The target is an iron-sulfur cluster assembly accessory protein from a Limisphaerales bacterium.

Target sequence: MNDYTENESVVTLTETAATQIRQIQDSEPAAQGKFLRIFIEGIGCSGFQYGMGFDIERDGDIIQEFFGVKVVVDPESAIFLRGTEIDYKETPEGGVFTINNPNTPEGCDSCGGSCSR

Starting nanobody, numbered sequentially along the chain: EVQLVESGGGLVQAGGFLRLSCELRGSTFSRYSMAWFRQAPGKEREFVAGMNSNGSTSEFVKGRFTISRDNAKSTVYLQMSSLKPEDTAIYFCARANNNINGRSEGFYPYWGRGTQVTVSS

Every structure and every effect on binding described here comes from computation, not experiment.

Problem: In the binder's CDR3, Ile100 rests against target Tyr50, Gly51, Met52 and Ile99, while Glu105 lies near the like charge of target Glu28. Should we expect Ile100Lys/Glu105Met to boost binding?

Solution: No, expect a steep decline, so the starting design remains the parent. No reliable pose emerges. Burying a charged lysine among nonpolar groups is the likelier cause, though the mutations are not separated.

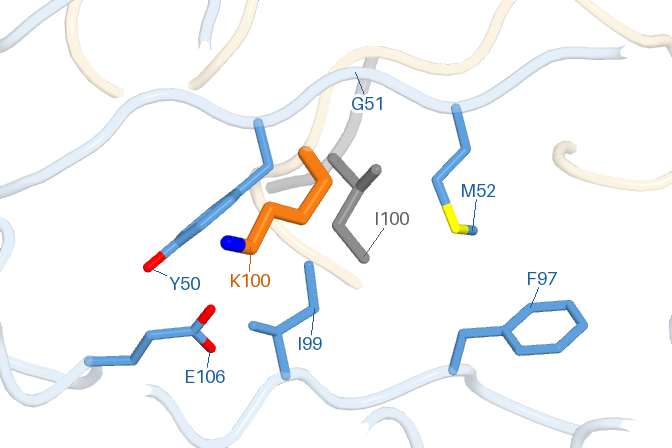
Ile100Lys overlaid on the parent's pose near target Tyr50, Met52 and Ile99, with the old side chain gray, the new one orange and target residues blue. These views use one predicted model apiece and draw its polar contacts as dashes; only those that persist from model to model count as bonds in the text.

Problem: Binder Ser53 in CDR2 has no steady partner, while Asn97 in CDR3 touches target Val96 and hydrogen-bonds to the Gly95 backbone. Briefly: Ser53His/Asn97Arg and binding?

Solution: The pair is predicted to impair it severely, and the parent stays. The binder cannot be placed with confidence. Arginine may be too long for asparagine's niche, but histidine could share the blame.

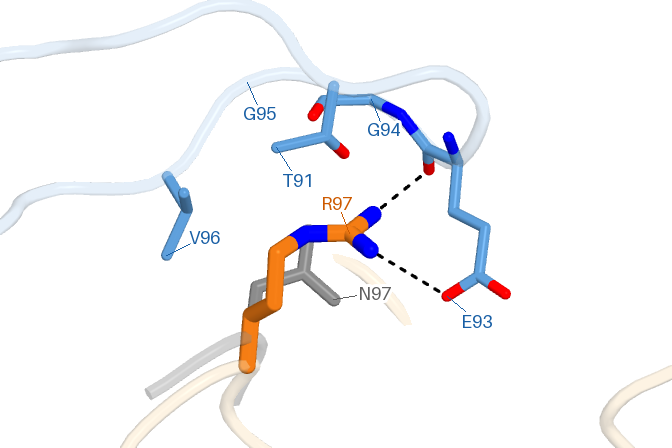
Asn97Arg beside target Glu93, Gly95 and Val96.

Problem: In CDR3, Gly102 grazes target Met52, and Tyr110 hydrogen-bonds to the backbone of target Glu93. Does Gly102Ser/Tyr110Phe do anything to binding at all?

Solution: Yes, it weakens predicted binding and is dropped. Ser102 gains a hydrogen bond to the target Met52 backbone, but Phe110, lacking a hydroxyl, loses tyrosine's bond. Contacts elsewhere with target Phe39, Glu41 and Gln49 also lapse, and these losses probably outweigh the gain.

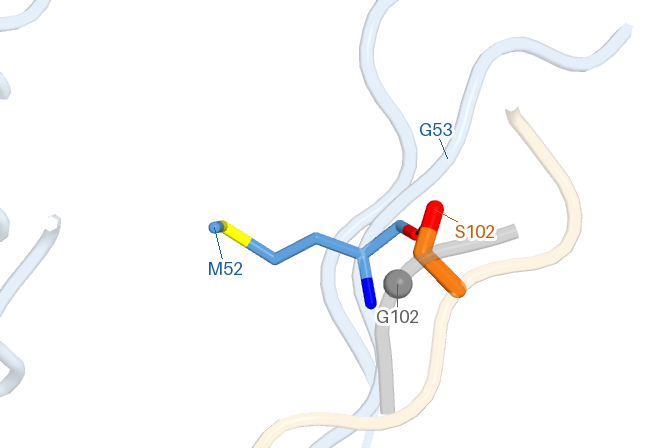
Gly102Ser beside target Met52 and Gly53.

Problem: Asn98 in CDR3 touches target Val96 and hydrogen-bonds to the Phe97 backbone, while binder Ile100 occupies the patch around target Met52. Rate Asn98Ser/Ile100Leu as positive, negative or null for predicted affinity.

Solution: Strongly negative, most likely, so neither mutation is kept. No convincing complex forms in the model. Serine may fall short of the backbone, and leucine, although as hydrophobic as isoleucine, branches at a different carbon.

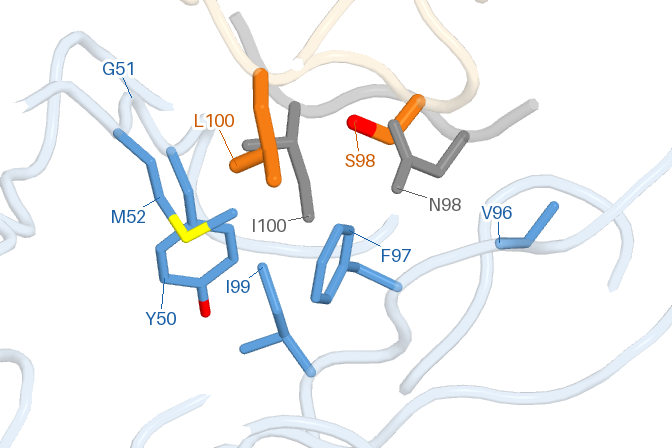
Asn98Ser/Ile100Leu among target Tyr50, Met52, Val96, Phe97 and Ile99.

Problem: Asn54 in CDR2 hydrogen-bonds to target Ser46 and Gln49, and binder Ile100 lies against target Tyr50 through Met52. Describe the change in predicted affinity resulting from Asn54Ser/Ile100Leu.

Solution: Predicted affinity falls sharply, and the parent stands. Again the pose is uncertain. Two poor designs now share Leu100, suggesting that shape matters here, although each also shortens a hydrogen-bonding asparagine.

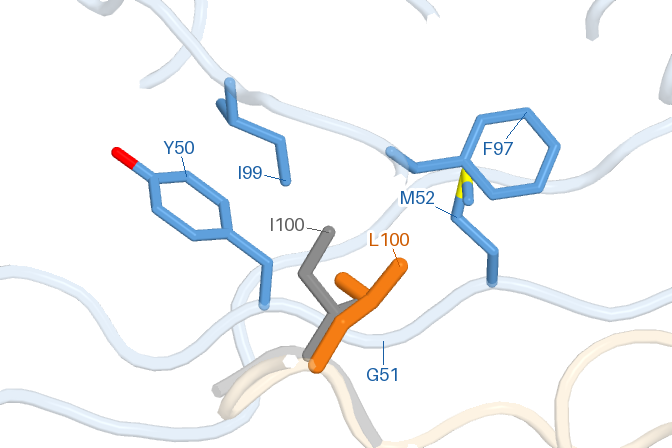
Ile100Leu among target Tyr50, Met52, Phe97 and Ile99.

Problem: Asn101 in CDR3 hydrogen-bonds to target Glu41 and pairs backbone to backbone with target Tyr50 and Met52. The backbone of binder Gly106 bonds to target Glu28. Should we expect Asn101Tyr/Gly106Pro to boost binding?

Solution: No, expect a large decline, and both are discarded. There is no dependable pose to inspect, but proline has no backbone NH to donate, and a bulky tyrosine could disturb the backbone pairing.

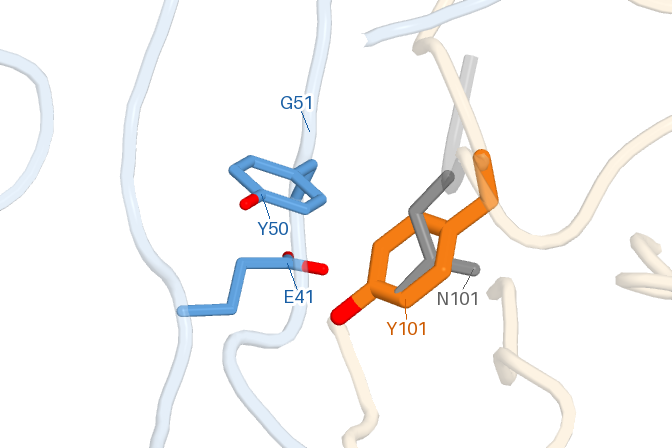
Asn101Tyr overlaid on the parent's pose near target Glu41, Tyr50 and Gly51.

Problem: Met34 in CDR1 makes no lasting target contact, and Glu105 in CDR3 sits near the similarly charged target Glu28. Briefly: Met34Val/Glu105Trp and binding?

Solution: The pair improves predicted binding, and this design becomes the parent. Trp105 lies against target Glu28, and framework Glu44 gains contact with target Ala30. The added packing plausibly helps, though Val34, which still has no target partner, could contribute indirectly.

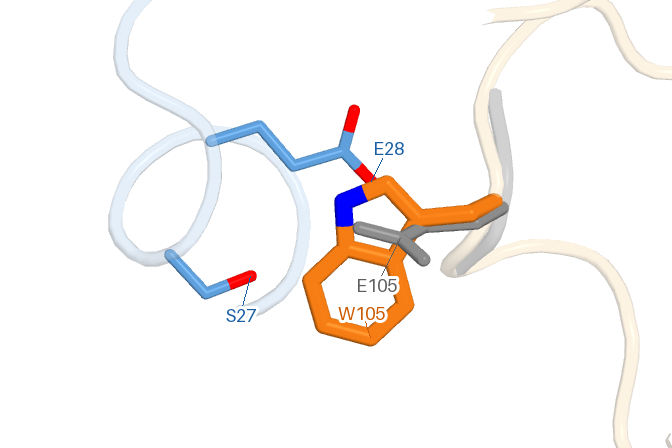
Glu105Trp beside target Ser27 and Glu28.

Problem: Binder Ile100 now touches target Phe97 as well as its earlier partners, and Phe107 in CDR3 nestles among target Ile24, Met52, Phe54 and Phe97. Does Ile100Val/Phe107Tyr do anything to binding at all?

Solution: Yes, it greatly weakens modelled binding, so the parent stays. Val100 no longer reaches target Phe97, and Tyr107 loses target Ile24 and Phe54. This hydrophobic surface seems sensitive to one missing carbon, one added hydroxyl, or both.

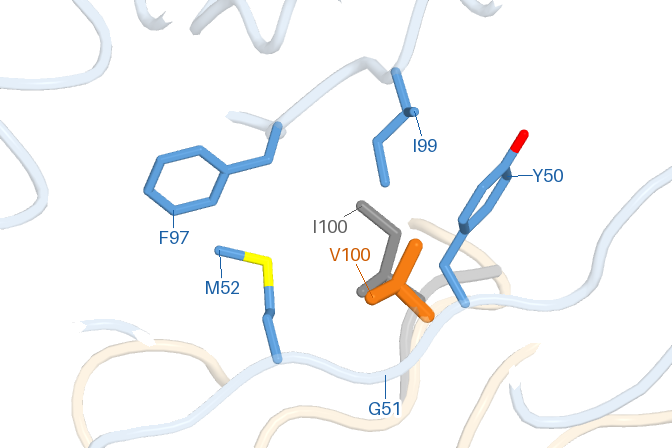
Ile100Val among target Tyr50, Met52, Phe97 and Ile99.

Problem: In this parent, binder Asn54 only brushes target Ser46 and Gln49, while Gly106 keeps its backbone bond to target Glu28. Rate Asn54Pro/Gly106Glu as positive, negative or null for predicted affinity.

Solution: Negative, most likely, and it is set aside. Glu106 retains the backbone bond, touches target Ile24 and hydrogen-bonds to Ser27, while Pro54 skims target Gln49. These contacts do not explain the decline; one of the loops may be strained.

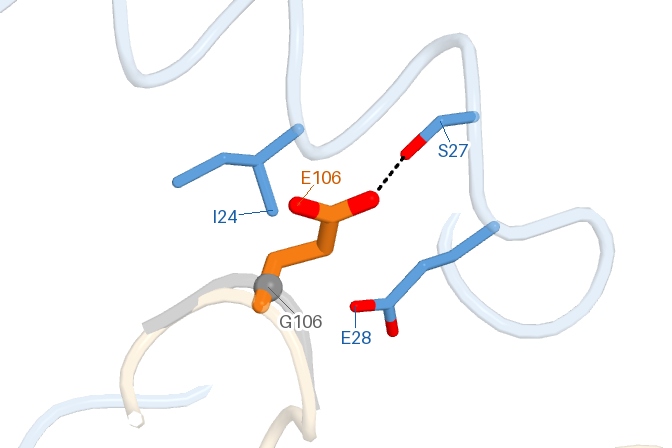
Gly106Glu beside target Ile24, Ser27 and Glu28.

Problem: Ser56 in CDR2 lightly contacts target Gln49, and binder Ile100 fills its hydrophobic patch. Describe the change in predicted affinity resulting from Ser56Arg/Ile100Phe.

Solution: Predicted affinity falls a long way, leaving the parent unchanged. Arg56 meets target Gly42 and Gln49 and bonds to the Ile43 backbone, while Phe100 trades target Gly51 for Thr98. The contacts show no clear cause, though a flat ring may fit isoleucine's place poorly.

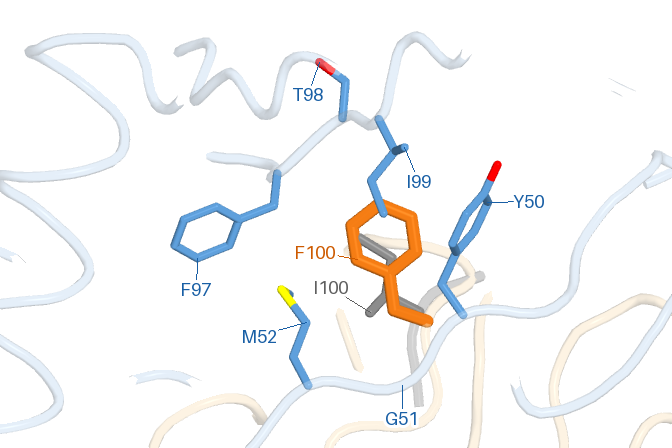
Ile100Phe among target Tyr50, Met52, Phe97, Thr98 and Ile99.

Problem: Of two CDR3 glycines, Gly102 just reaches target Met52 and Gly106 bonds to target Glu28. Should we expect Gly102Leu/Gly106Tyr to boost binding?

Solution: No, expect a heavy loss; neither is retained. Leu102 presses on target Met52, and Tyr106 spreads over target Ile24, Glu28, Ala30, Ala31 and Phe54. However, binder positions 104 and 106 lose their hydrogen bonds to Glu28, and framework Glu44 loses contacts with target Pro29 and Ala30. The extra bulk seems to displace useful interactions.

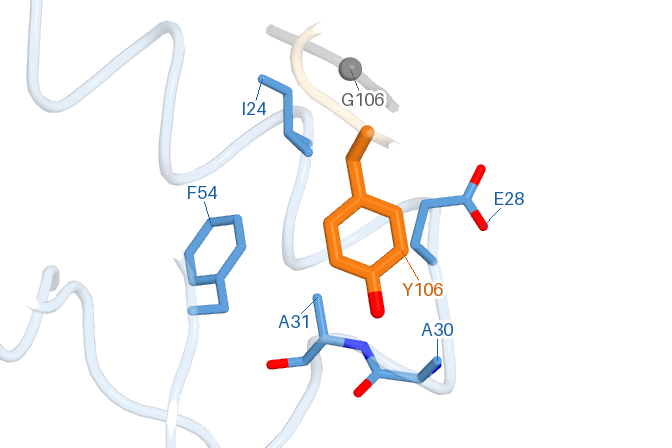
Gly106Tyr among target Ile24, Glu28, Ala30, Ala31 and Phe54.

Problem: Ser104 in CDR3 hydrogen-bonds to target Glu28 and touches target Phe54, while binder Trp105 leans on that same glutamate. Briefly: Ser104Asp/Trp105Glu and binding?

Solution: Essentially no effect is predicted, so the parent is retained. Both new carboxylates sit near target Glu28, but Glu105 still packs against it and Asp104 bonds to the target Phe54 backbone. That new bond may offset the repulsion.

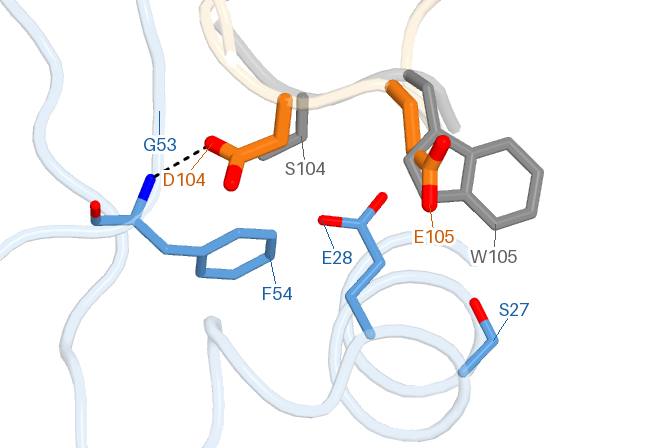
Ser104Asp/Trp105Glu beside target Ser27, Glu28, Gly53 and Phe54.

Problem: Binder Asn54 makes glancing contact with target Ser46 and Gln49, and binder Phe107 sits among target Ile24, Met52, Phe54 and Phe97. Does Asn54Phe/Phe107Ile do anything to binding at all?

Solution: Yes, computed binding weakens drastically, and the design is dropped. Its placement is unresolved. Isoleucine probably cannot fill the space the ring leaves, although the larger CDR2 residue may also interfere.

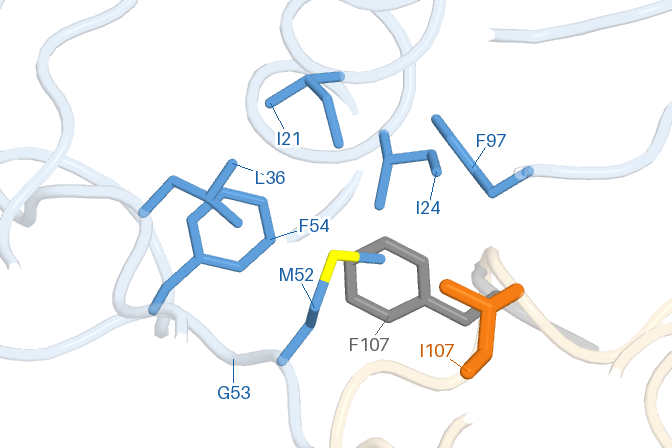
Phe107Ile overlaid on the parent's pose among target Ile24, Met52, Phe54 and Phe97.

Problem: Binder Ser104 and Trp105 both engage target Glu28, by a hydrogen bond and by packing respectively. Rate Ser104Lys/Trp105Tyr as positive, negative or null for predicted affinity.

Solution: Very negative, most likely, so the parent holds. No trustworthy pose appears. Although its charge complements glutamate, lysine may be too long for this spot, and the cost of replacing tryptophan cannot be separated out.

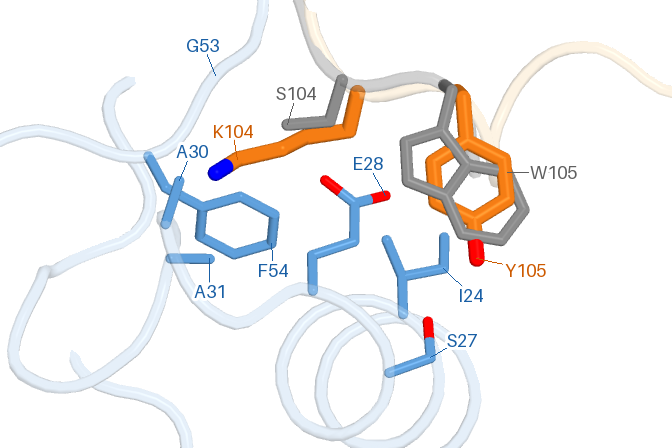
Ser104Lys/Trp105Tyr overlaid on the parent's pose near target Ser27, Glu28 and Phe54.

Problem: Binder Ser56 grazes target Gln49, while binder Asn98 touches target Val96 and bonds to the Phe97 backbone. Describe the change in predicted affinity resulting from Ser56Tyr/Asn98Thr.

Solution: Predicted affinity falls, and neither is carried forward. Tyr56 contacts target Gly42 and Gln49 and bonds to the Ile43 backbone. Thr98 keeps the bond to target Phe97 but loses Val96, which may cost more than tyrosine adds.

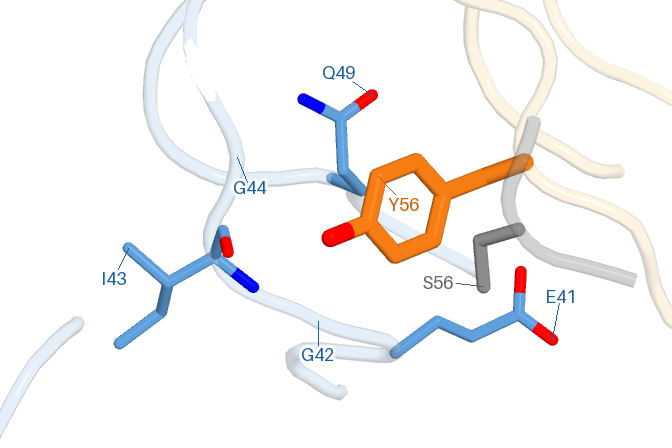
Ser56Tyr beside target Gly42, Ile43 and Gln49.

Problem: Ser53 in CDR2 lacks a steady partner, and Ser104 in CDR3 contacts target Glu28 and Phe54. Should we expect Ser53Glu/Ser104Asn to boost binding?

Solution: Yes, a boost is predicted, and this design becomes the parent. Glu53 reaches target Gly44 and hydrogen-bonds to Gln49 and the Cys45 backbone. Asn104 keeps the bond to target Glu28 and adds one to the Phe54 backbone, as suits an amide that can both donate and accept. Binder Ser56 also gains a bond to target Glu41. Either mutation, or both, could be responsible.

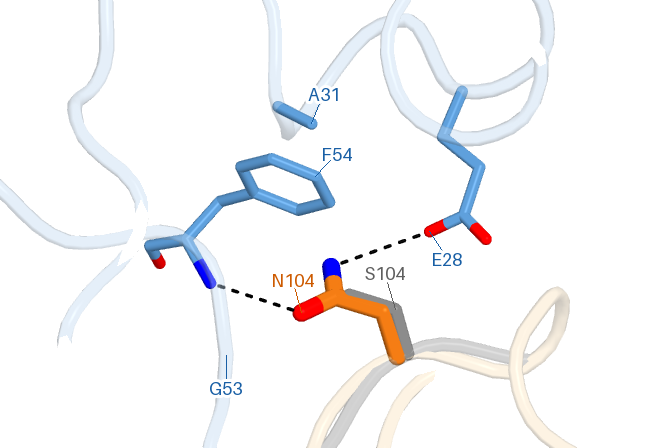
Ser104Asn beside target Glu28, Ala31, Gly53 and Phe54.

Problem: Binder Gly106 bonds through its backbone to target Glu28, and Tyr110 bonds to the backbone of target Glu93. Briefly: Gly106Asp/Tyr110Asn and binding?

Solution: The pair badly impairs predicted binding and is not kept. Asp106 gains contacts with target Ile24 and Ser27 but brings negative charge close to Glu28. Asn110 has no steady contact, and binder Glu53 loses its hydrogen bonds to the target. Lost bonds and repulsion may both contribute.

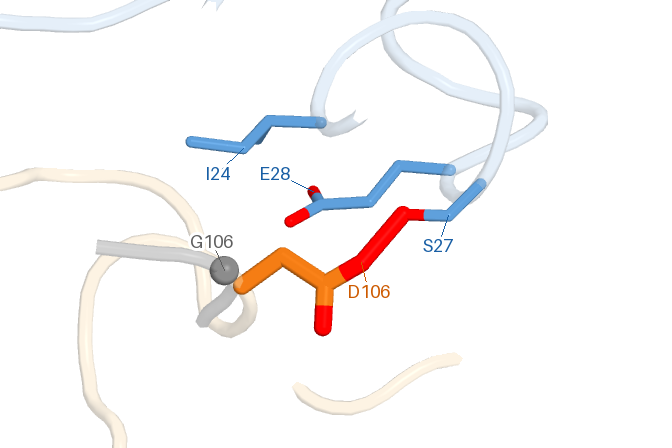
Gly106Asp beside target Ile24, Ser27 and Glu28.

The best design overall carries Met34Val/Ser53Glu/Ser104Asn/Glu105Trp. It is predicted to bind far better than the start, with a confidently modelled interface.

Final sequence: EVQLVESGGGLVQAGGFLRLSCELRGSTFSRYSVAWFRQAPGKEREFVAGMNENGSTSEFVKGRFTISRDNAKSTVYLQMSSLKPEDTAIYFCARANNNINGRNWGFYPYWGRGTQVTVSS

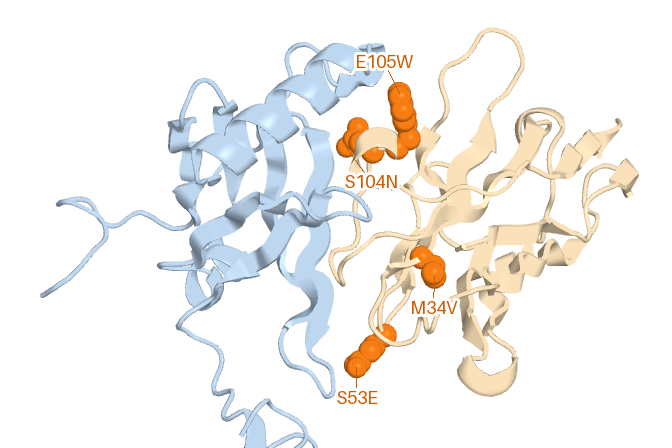
The final complex, with the target pale blue, the binder pale orange and the side chains that differ from the start as orange spheres.

So what does this target want from a binder? The predictions favor a CDR3 that sets Ile100 and Phe107 against the hydrophobic surface around target Met52 and Phe97. Between them, binder Asn101 and Arg103 pair with the target backbone and engage target Glu41 through a hydrogen bond and a salt bridge. Binder Asn97, Asn98 and Tyr110 hold the target stretch from Glu93 to Phe97.

Near target Glu28, the favored binder has a compact amide at 104, tryptophan for packing at 105 and glycine at 106. In CDR2, glutamate at 53 reaches the target loop around Cys45. Since mutations come in pairs, each single preference remains an inference.

The predictions argue against reshaping binder positions 100 or 107, even conservatively, adding side chains at 102 or 106, placing lysine at 104, or giving up the Tyr110 hydroxyl. Extra contacts alone are a poor guide, as several designs gain them and still lose predicted affinity.